# Designing a minibinder against ribosomal protein L7ae

A phenylalanine on a helix near the N-terminus is the landmark of this site on 50S ribosomal protein L7ae from a Clostridiales bacterium. Alanines, a glycine and a tyrosine lie beside it, with lysines and glutamates around them.

Target sequence: MSRNEKIAAYLGFSVKSRKIVYGYESVIATGKRLYLVLCDNELAENSFKKVMRYAEIKQIPVRKMASLSDYFGGKAIKCVGLAEENLASAVVKELNKQSEVGTDE

Starting minibinder, 93 residues: SREEFAEEFKRFLRRLVRVGARKIAKKQEEGKITEEEARQLRRLLARIEAVFEEDPKAMPPGGFKLLERLLDFFAELGLFDPRDLKEIARDSQ

Here is the predicted structure of the unmutated complex.
Amino acid sequence: MSRNEKIAAYLGFSVKSRKIVYGYESVIATGKRLYLVLCDNELAENSFKKVMRYAEIKQIPVRKMASLSDYFGGKAIKCVGLAEENLASAVVKELNKQSEVGTDE
Amino acid sequence: SREEFAEEFKRFLRRLVRVGARKIAKKQEEGKITEEEARQLRRLLARIEAVFEEDPKAMPPGGFKLLERLLDFFAELGLFDPRDLKEIARDSQ
Repeated sequence: MSRNEKIAAYLGFSVKSRKIVYGYESVIATGKRLYLVLCDNELAENSFKKVMRYAEIKQIPVRKMASLSDYFGGKAIKCVGLAEENLASAVVKELNKQSEVGTDE
Repeated sequence: SREEFAEEFKRFLRRLVRVGARKIAKKQEEGKITEEEARQLRRLLARIEAVFEEDPKAMPPGGFKLLERLLDFFAELGLFDPRDLKEIARDSQ
């Protein structure tokens, strides 16, 4: 199970700078401006649907990824919101590289 | 504030540079890189550090390019250790 170390650094700095919201309930309830929502592939379907509805209304991109909790010291974190635009963009860029490799034919 | 974020960003970059220096030294000690390779890696790391230290305005958004280059440096040269990155993330307290 491979972990993207650049994403880990971006998420680590998001934590350090207090530009992150933990958990799907907090994400949909936050007053902070979010620029990206990350969901673990194993986030419960009903929770994911609530996140998707929230993100659609707010026009915030949502991305799924494997083993999200591995980026947070083993805490059982299955959803986070990123509140800094440059960090969010950097994470999306790395996730797109993974998708491009899989779909670049 | 923007000023607080910029200062935390610079501190974060400096911490990454220190981790990189330690990893280069460790790789050399373990015989995984030669003395010449280690010297060249330290030179590259020093150039990255000099760019963000010389320009106080090389902070977000401009500074994220420097962060990206530094992380590419780590990735290309196998310098990442998950434990180090977890410690950096936790050190926000």

In the starting model, binder Phe5, Glu8, Phe9 and Phe12, all on helix 1, gathered around target Phe13. Binder helix 3 lay against target Tyr10 and formed salt bridges to Lys6 and Lys93, while helix 4 touched target Glu5 and Gly12. Each step applied several substitutions to the incumbent, the best design up to then. All structures and binding effects here are computed estimates that only experiments could confirm.

1. Q28R+L85Y+S92N lowered predicted affinity. Binder Leu85 had rested against target Glu5 and Ser92 against target Lys16, while Gln28 had no stable contact. Tyrosine may have been too bulky at 85, but the variant could not be placed reliably on the target, so its new contacts were unknown.

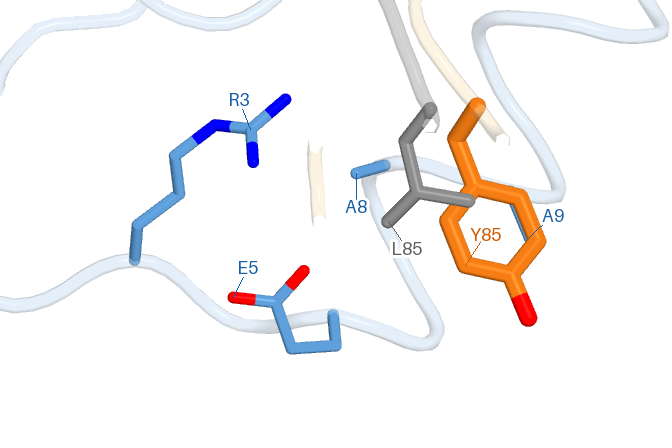
L85Y near target Arg3, Glu5, Ala8 and Ala9, with the old side chain gray, the new one orange and target residues blue. These views use one predicted model apiece and draw its polar contacts as dashes; some don't hold up in repeat predictions, and the text doesn't count them.

2. With F5I+E8M+L71F+A75G, predicted affinity fell sharply. Binder Phe5 had spanned target Phe13, Ser17, Lys19 and Glu84, and Glu8 had also touched Phe13. Binder Leu71 had nestled among target Lys6, Ala9 and Tyr10, with Ala75 grazing Lys6. No dependable pose emerged. Both hydrophobic patches were altered, and glycine may also have weakened helix 3.

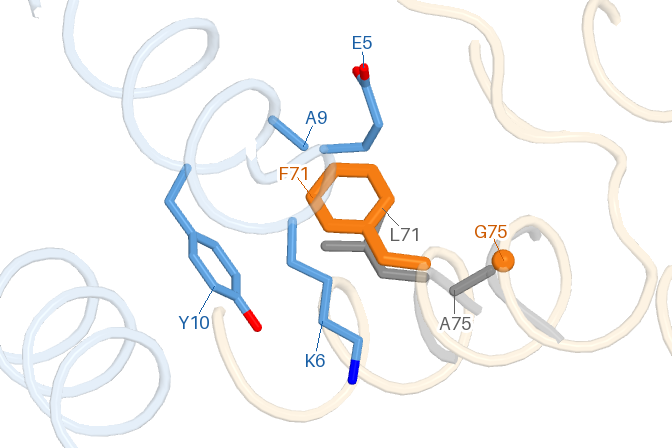
L71F and A75G, overlaid on the earlier pose, with target Glu5, Lys6, Ala9 and Tyr10.

3. E68W+L85R+A89D+D91E gave lower predicted affinity. Tryptophan removed the charge that paired binder Glu68 with target Lys93. Binder Leu85 and Ala89, which had lain against target Glu5 and Gly12, both became charged, and Asp91 had only brushed target Lys16. Burying new charges could be costly, though the binding geometry was too uncertain to tell.

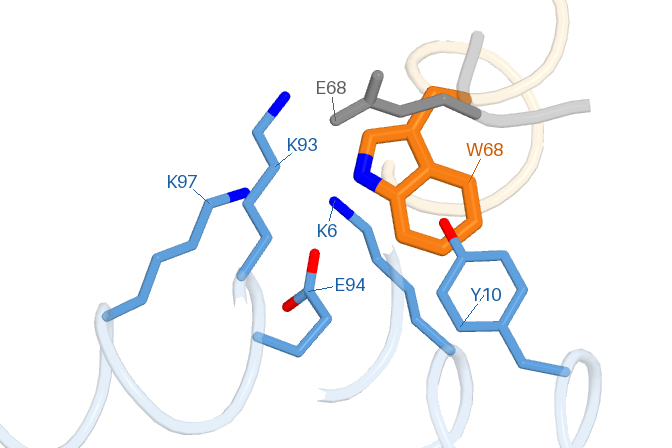
E68W, superimposed on the earlier pose, with target Lys6, Tyr10, Lys93, Glu94 and Lys97.

4. Predicted affinity was lower for P60T+L71F+D91E, which also lacked a convincing pose. Binder Pro60 and Asp91 had made little or no contact, leaving Leu71 as the natural suspect. A rigid ring may fit poorly between target Lys6, Ala9 and Tyr10, although that substitution was not tested alone.

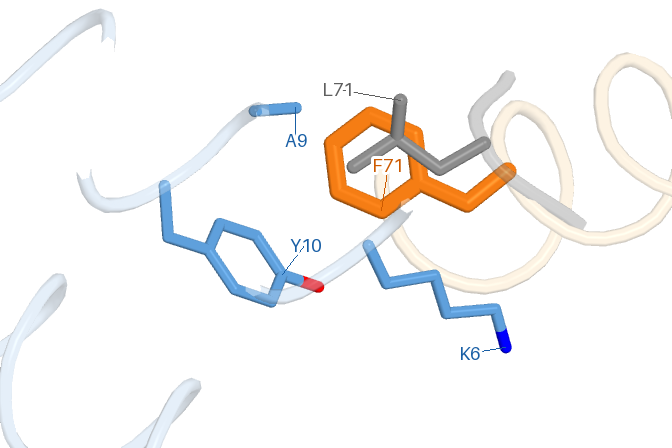
L71F, overlaid on the earlier pose, beside target Lys6, Ala9 and Tyr10.

5. F64H+D72Q+F80N reduced predicted affinity. Binder Phe64 had covered target Glu84, Asn86 and Leu87, Phe80 had leaned on target Glu5, and Asp72 had paired with target Lys6. The variant's placement was unresolved, but giving up hydrophobic surface and a complementary charge together plausibly explained the drop.

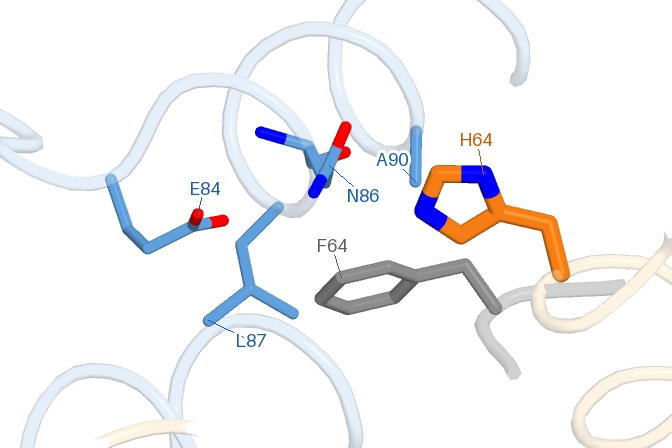
F64H with target Glu84, Asn86, Leu87 and Ala90.

6. E68D+L71M+D72S also came out lower in predicted affinity. On binder helix 3, it shortened the acid reaching target Lys93, removed the acid paired with target Lys6, and put a more flexible side chain against target Tyr10. Any of these could have loosened the helix, and no trustworthy pose was available to separate them.

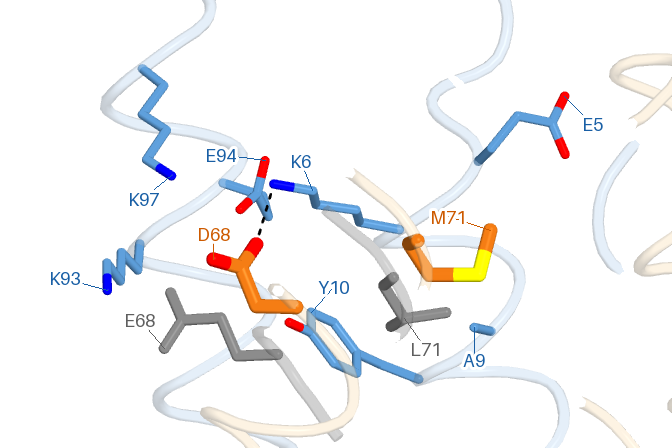
E68D and L71M with target Glu5, Lys6, Ala9, Tyr10, Lys93, Glu94 and Lys97.

7. After E8Q+F9M+F12M, predicted affinity went down. Each of the original binder residues had touched target Phe13, and Phe12 had also reached target Ala9. Flexible methionines may have made a looser cradle for the target's ring, though the model settled on no clear arrangement.

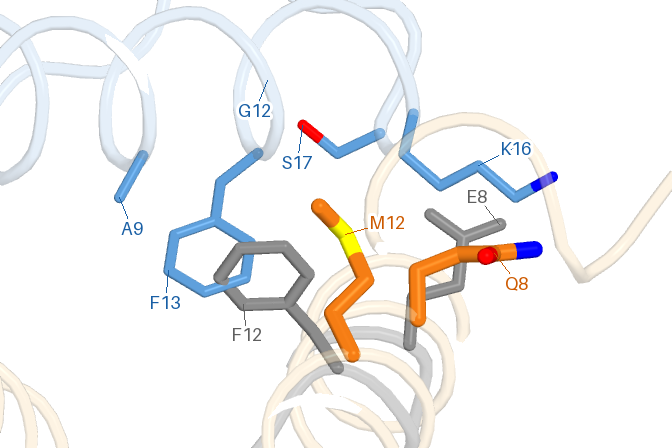
F12M and E8Q with target Ala9, Gly12, Phe13, Lys16 and Ser17.

8. P61F+F64Y+L71F produced much lower predicted affinity. Binder Pro61 had skimmed target Asn86, Phe64 had sat by target Leu87, and Leu71 by target Tyr10. Every replacement enlarged this face of helix 3, so crowding was a reasonable guess, with no reliable complex to confirm it.

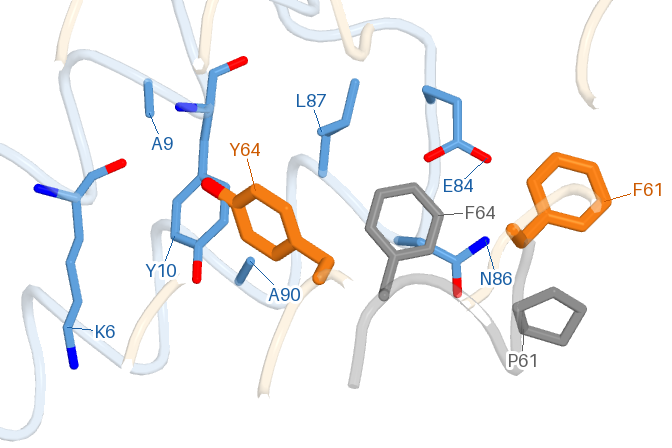
F64Y and P61F, laid over the earlier pose, with target Lys6, Ala9, Tyr10, Glu84, Asn86, Leu87 and Ala90.

9. F5H+D72F+K86Q led to lower predicted affinity and an ill-defined pose. Histidine offered target Phe13 a smaller, more polar ring than binder Phe5, and phenylalanine at 72 could not form the salt bridge to target Lys6. Binder Lys86 had no lasting contact to lose. The starting design remained the incumbent.

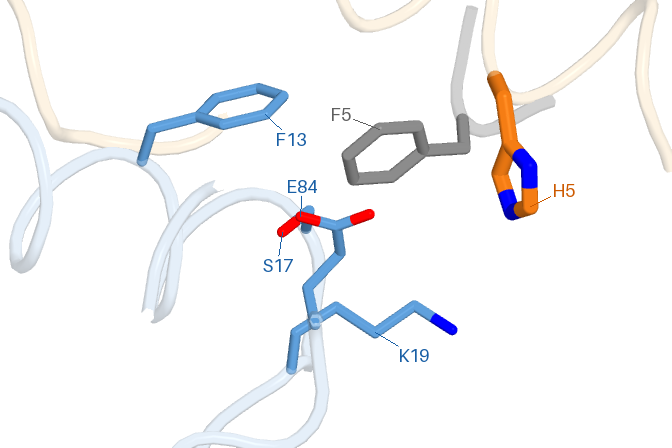
F5H, overlaid on the earlier pose, with target Phe13, Ser17, Lys19 and Glu84.

10. F9L+Q40R+P60I+P82A made predicted affinity much higher and became the incumbent. Binder Leu9 still touched target Phe13, and Ile60 now grazed target Glu84 and Asn86. Arg40 made no steady contact, and Ala82 lost proline's faint touch on target Glu5. Elsewhere, binder Phe64 reached target Phe13, Phe5 reached Leu87, and Glu8 reached Ser17. The smaller leucine may have let its neighbours close in, or removing prolines may have helped the helices settle.

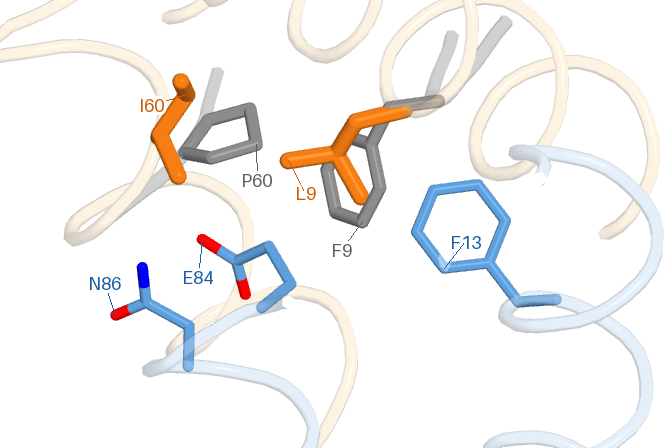
F9L and P60I with target Phe13, Glu84 and Asn86.

11. A75V+K86N+R90L raised predicted affinity and was carried forward. None of the old side chains had held a steady contact in the incumbent. Now binder Val75 met target Glu5, and Leu90 covered target Gly12 and Val15. Binder Asn86 lay against target Ala8 and hydrogen-bonded to the backbone of Ala8 and Tyr71. Binder Leu85 also reached target Ala9, and Ala82 reached Arg3 and Glu5. Shorter, uncharged residues apparently let helix 4 lie closer.

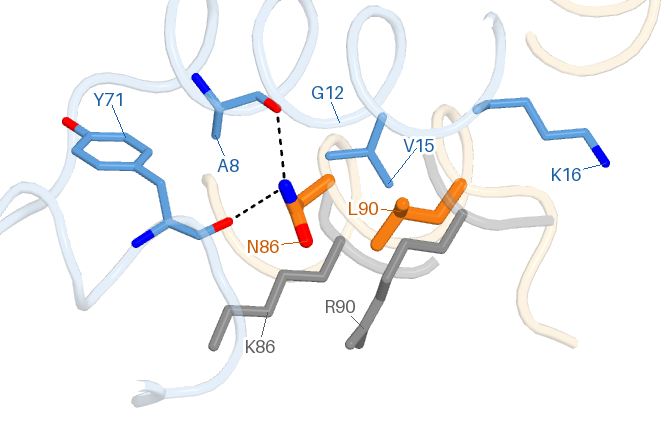
K86N and R90L, with the old binder laid onto the new pose, beside target Ala8, Gly12, Val15, Lys16 and Tyr71.

12. For R11G+D81T+S92N, predicted affinity was higher, and this variant took over as incumbent. Binder positions 11 and 92 had no stable contact before or after, and Thr81 brushed target Glu5 as aspartate had. Elsewhere, binder Glu8 gained a salt bridge to target Lys16, and Phe12 touched target Ala9. Removing an acid near Glu5 may have eased repulsion, but the substituted residues' contacts did not explain the gain.

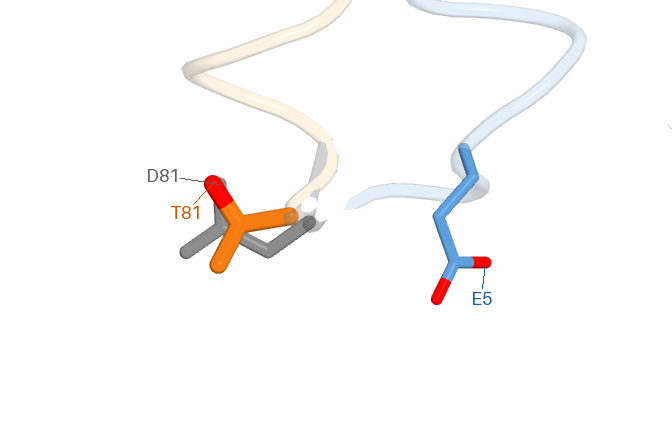
D81T beside target Glu5.

13. I60Y+A82R+D91R sent predicted affinity much lower. Binder Tyr60 hydrogen-bonded to target Glu84. Arg82 spread beyond target Glu5 to Asn4, Ala8 and Tyr71, and paired with Asp70. However, Arg91 lost aspartate's contact with target Lys16, which it would tend to repel. Binder Phe64 also left target Phe13, and Glu8 left Ser17. The new peripheral contacts seemingly could not repay these losses.

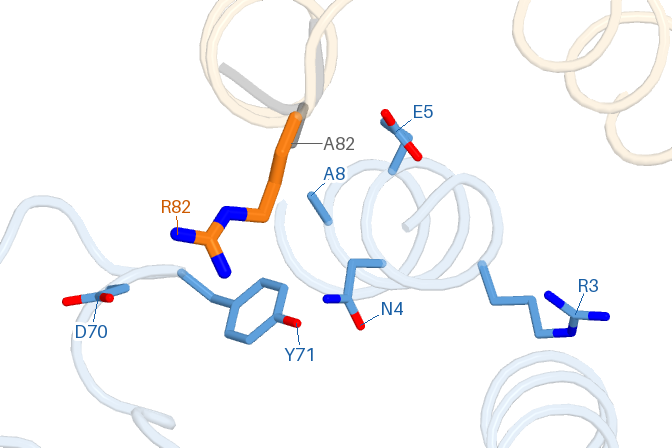
A82R with target Arg3, Asn4, Glu5, Ala8, Asp70 and Tyr71.

14. Predicted affinity dropped steeply with E8N+A82I+L85F. Binder Asn8 stayed against target Phe13 and Ser17 but could not keep the salt bridge to Lys16. Ile82 added contacts with target Asn4, Ala8 and Tyr71, and Phe85 added Ala8. Meanwhile binder Asn86 lost its hold on target Ala8, gaining a hydrogen bond to the backbone of Asp70. The bulkier pair may have nudged helix 4 out of place.

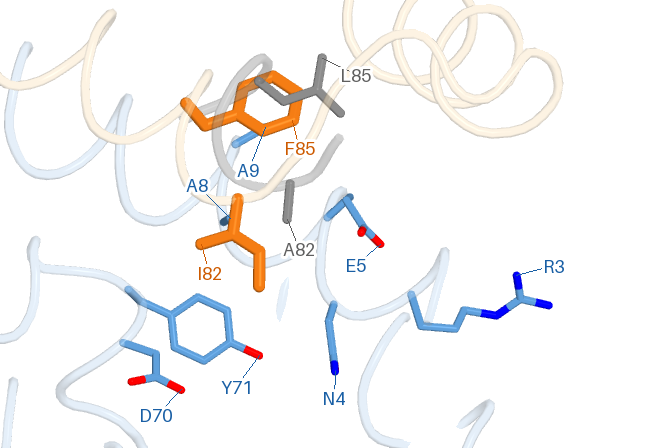
A82I and L85F with target Arg3, Asn4, Glu5, Ala8, Ala9, Asp70 and Tyr71.

15. F5I+N86K+A89V left predicted affinity far lower. Binder Ile5 kept only target Lys19, giving up Phe13, Ser17, Glu84 and Leu87. Lys86 lost asparagine's backbone hydrogen bonds. Val89 still touched target Gly12 but no longer Ala9 or Phe13, suggesting that a branched side chain held the helices apart. Each substitution shed contacts, so blame could not be assigned to one.

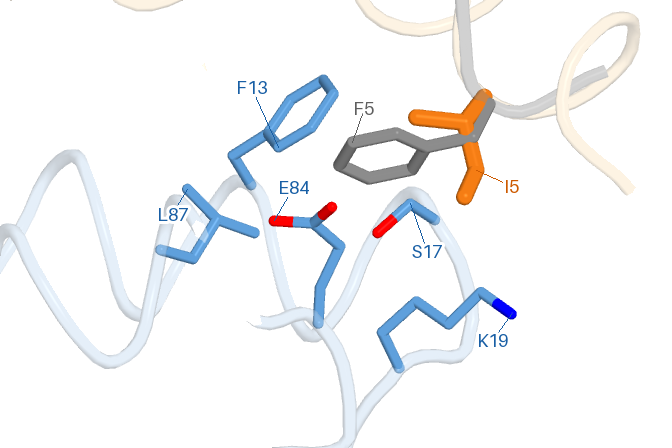
F5I with target Phe13, Ser17, Lys19, Glu84 and Leu87.

16. With P61D+F80P+D91E, predicted affinity was much lower. Binder Asp61 lost proline's light touch on target Asn86, and Glu91 lost target Lys16 despite keeping its charge. Pro80 grazed target Glu5 as phenylalanine had. Binder Phe64 shifted from target Phe13 toward Tyr10 and Ala90, and Glu68 lost its salt bridge to Lys93. Helix 3 appeared to have moved, perhaps because prolines were removed and added near its ends.

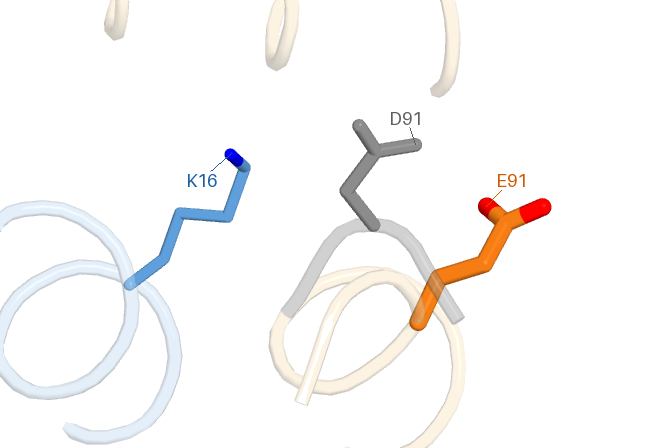
D91E beside target Lys16.

The best design overall came from step 12 and carried the substitutions of steps 10, 11 and 12. Its modelled interface was confident, and its predicted affinity was much higher than at the start.

Final sequence: SREEFAEELKGFLRRLVRVGARKIAKKQEEGKITEEEARRLRRLLARIEAVFEEDPKAMIPGGFKLLERLLDFFVELGLFTARDLNEIALDNQ

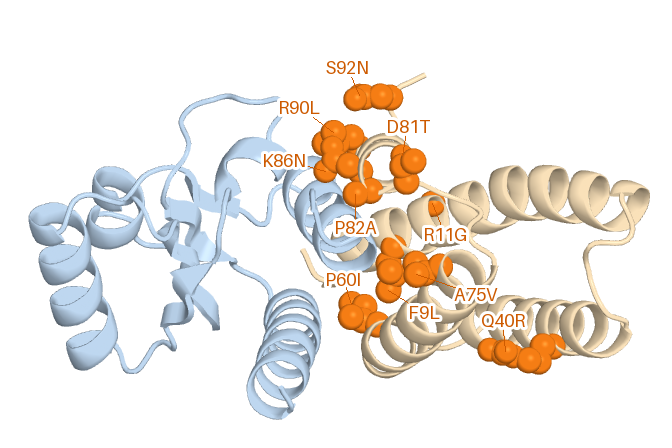
The final complex, with the target pale blue, the binder pale orange and side chains that differ from the start as orange spheres.

## What this target wants

The predictions favored a hydrophobic cradle around target Phe13, built from binder Phe5, Leu9, Phe12 and Phe64, with Leu71 and Leu67 against target Tyr10. Along the flat stretch of target Ala8, Ala9 and Gly12, they favored modest side chains: Ala82, Leu85 and Ala89, with Asn86 for backbone hydrogen bonds. Binder Leu90 and Val75 extended the packing to target Val15 and Glu5.

At the rim, the models favored acids facing the target's lysines: binder Glu8 and Asp91 near Lys16, Asp72 at Lys6, and Glu68 at Lys6 and Lys93, although the last two acids also sat near target Glu94.

Because substitutions came in groups, the cautions are inferences. The predictions argued against replacing binder Phe5, Phe64 or Leu71, enlarging Leu85 or Ala89, stripping the rim acids, and adding peripheral contacts at the expense of close packing around target Phe13.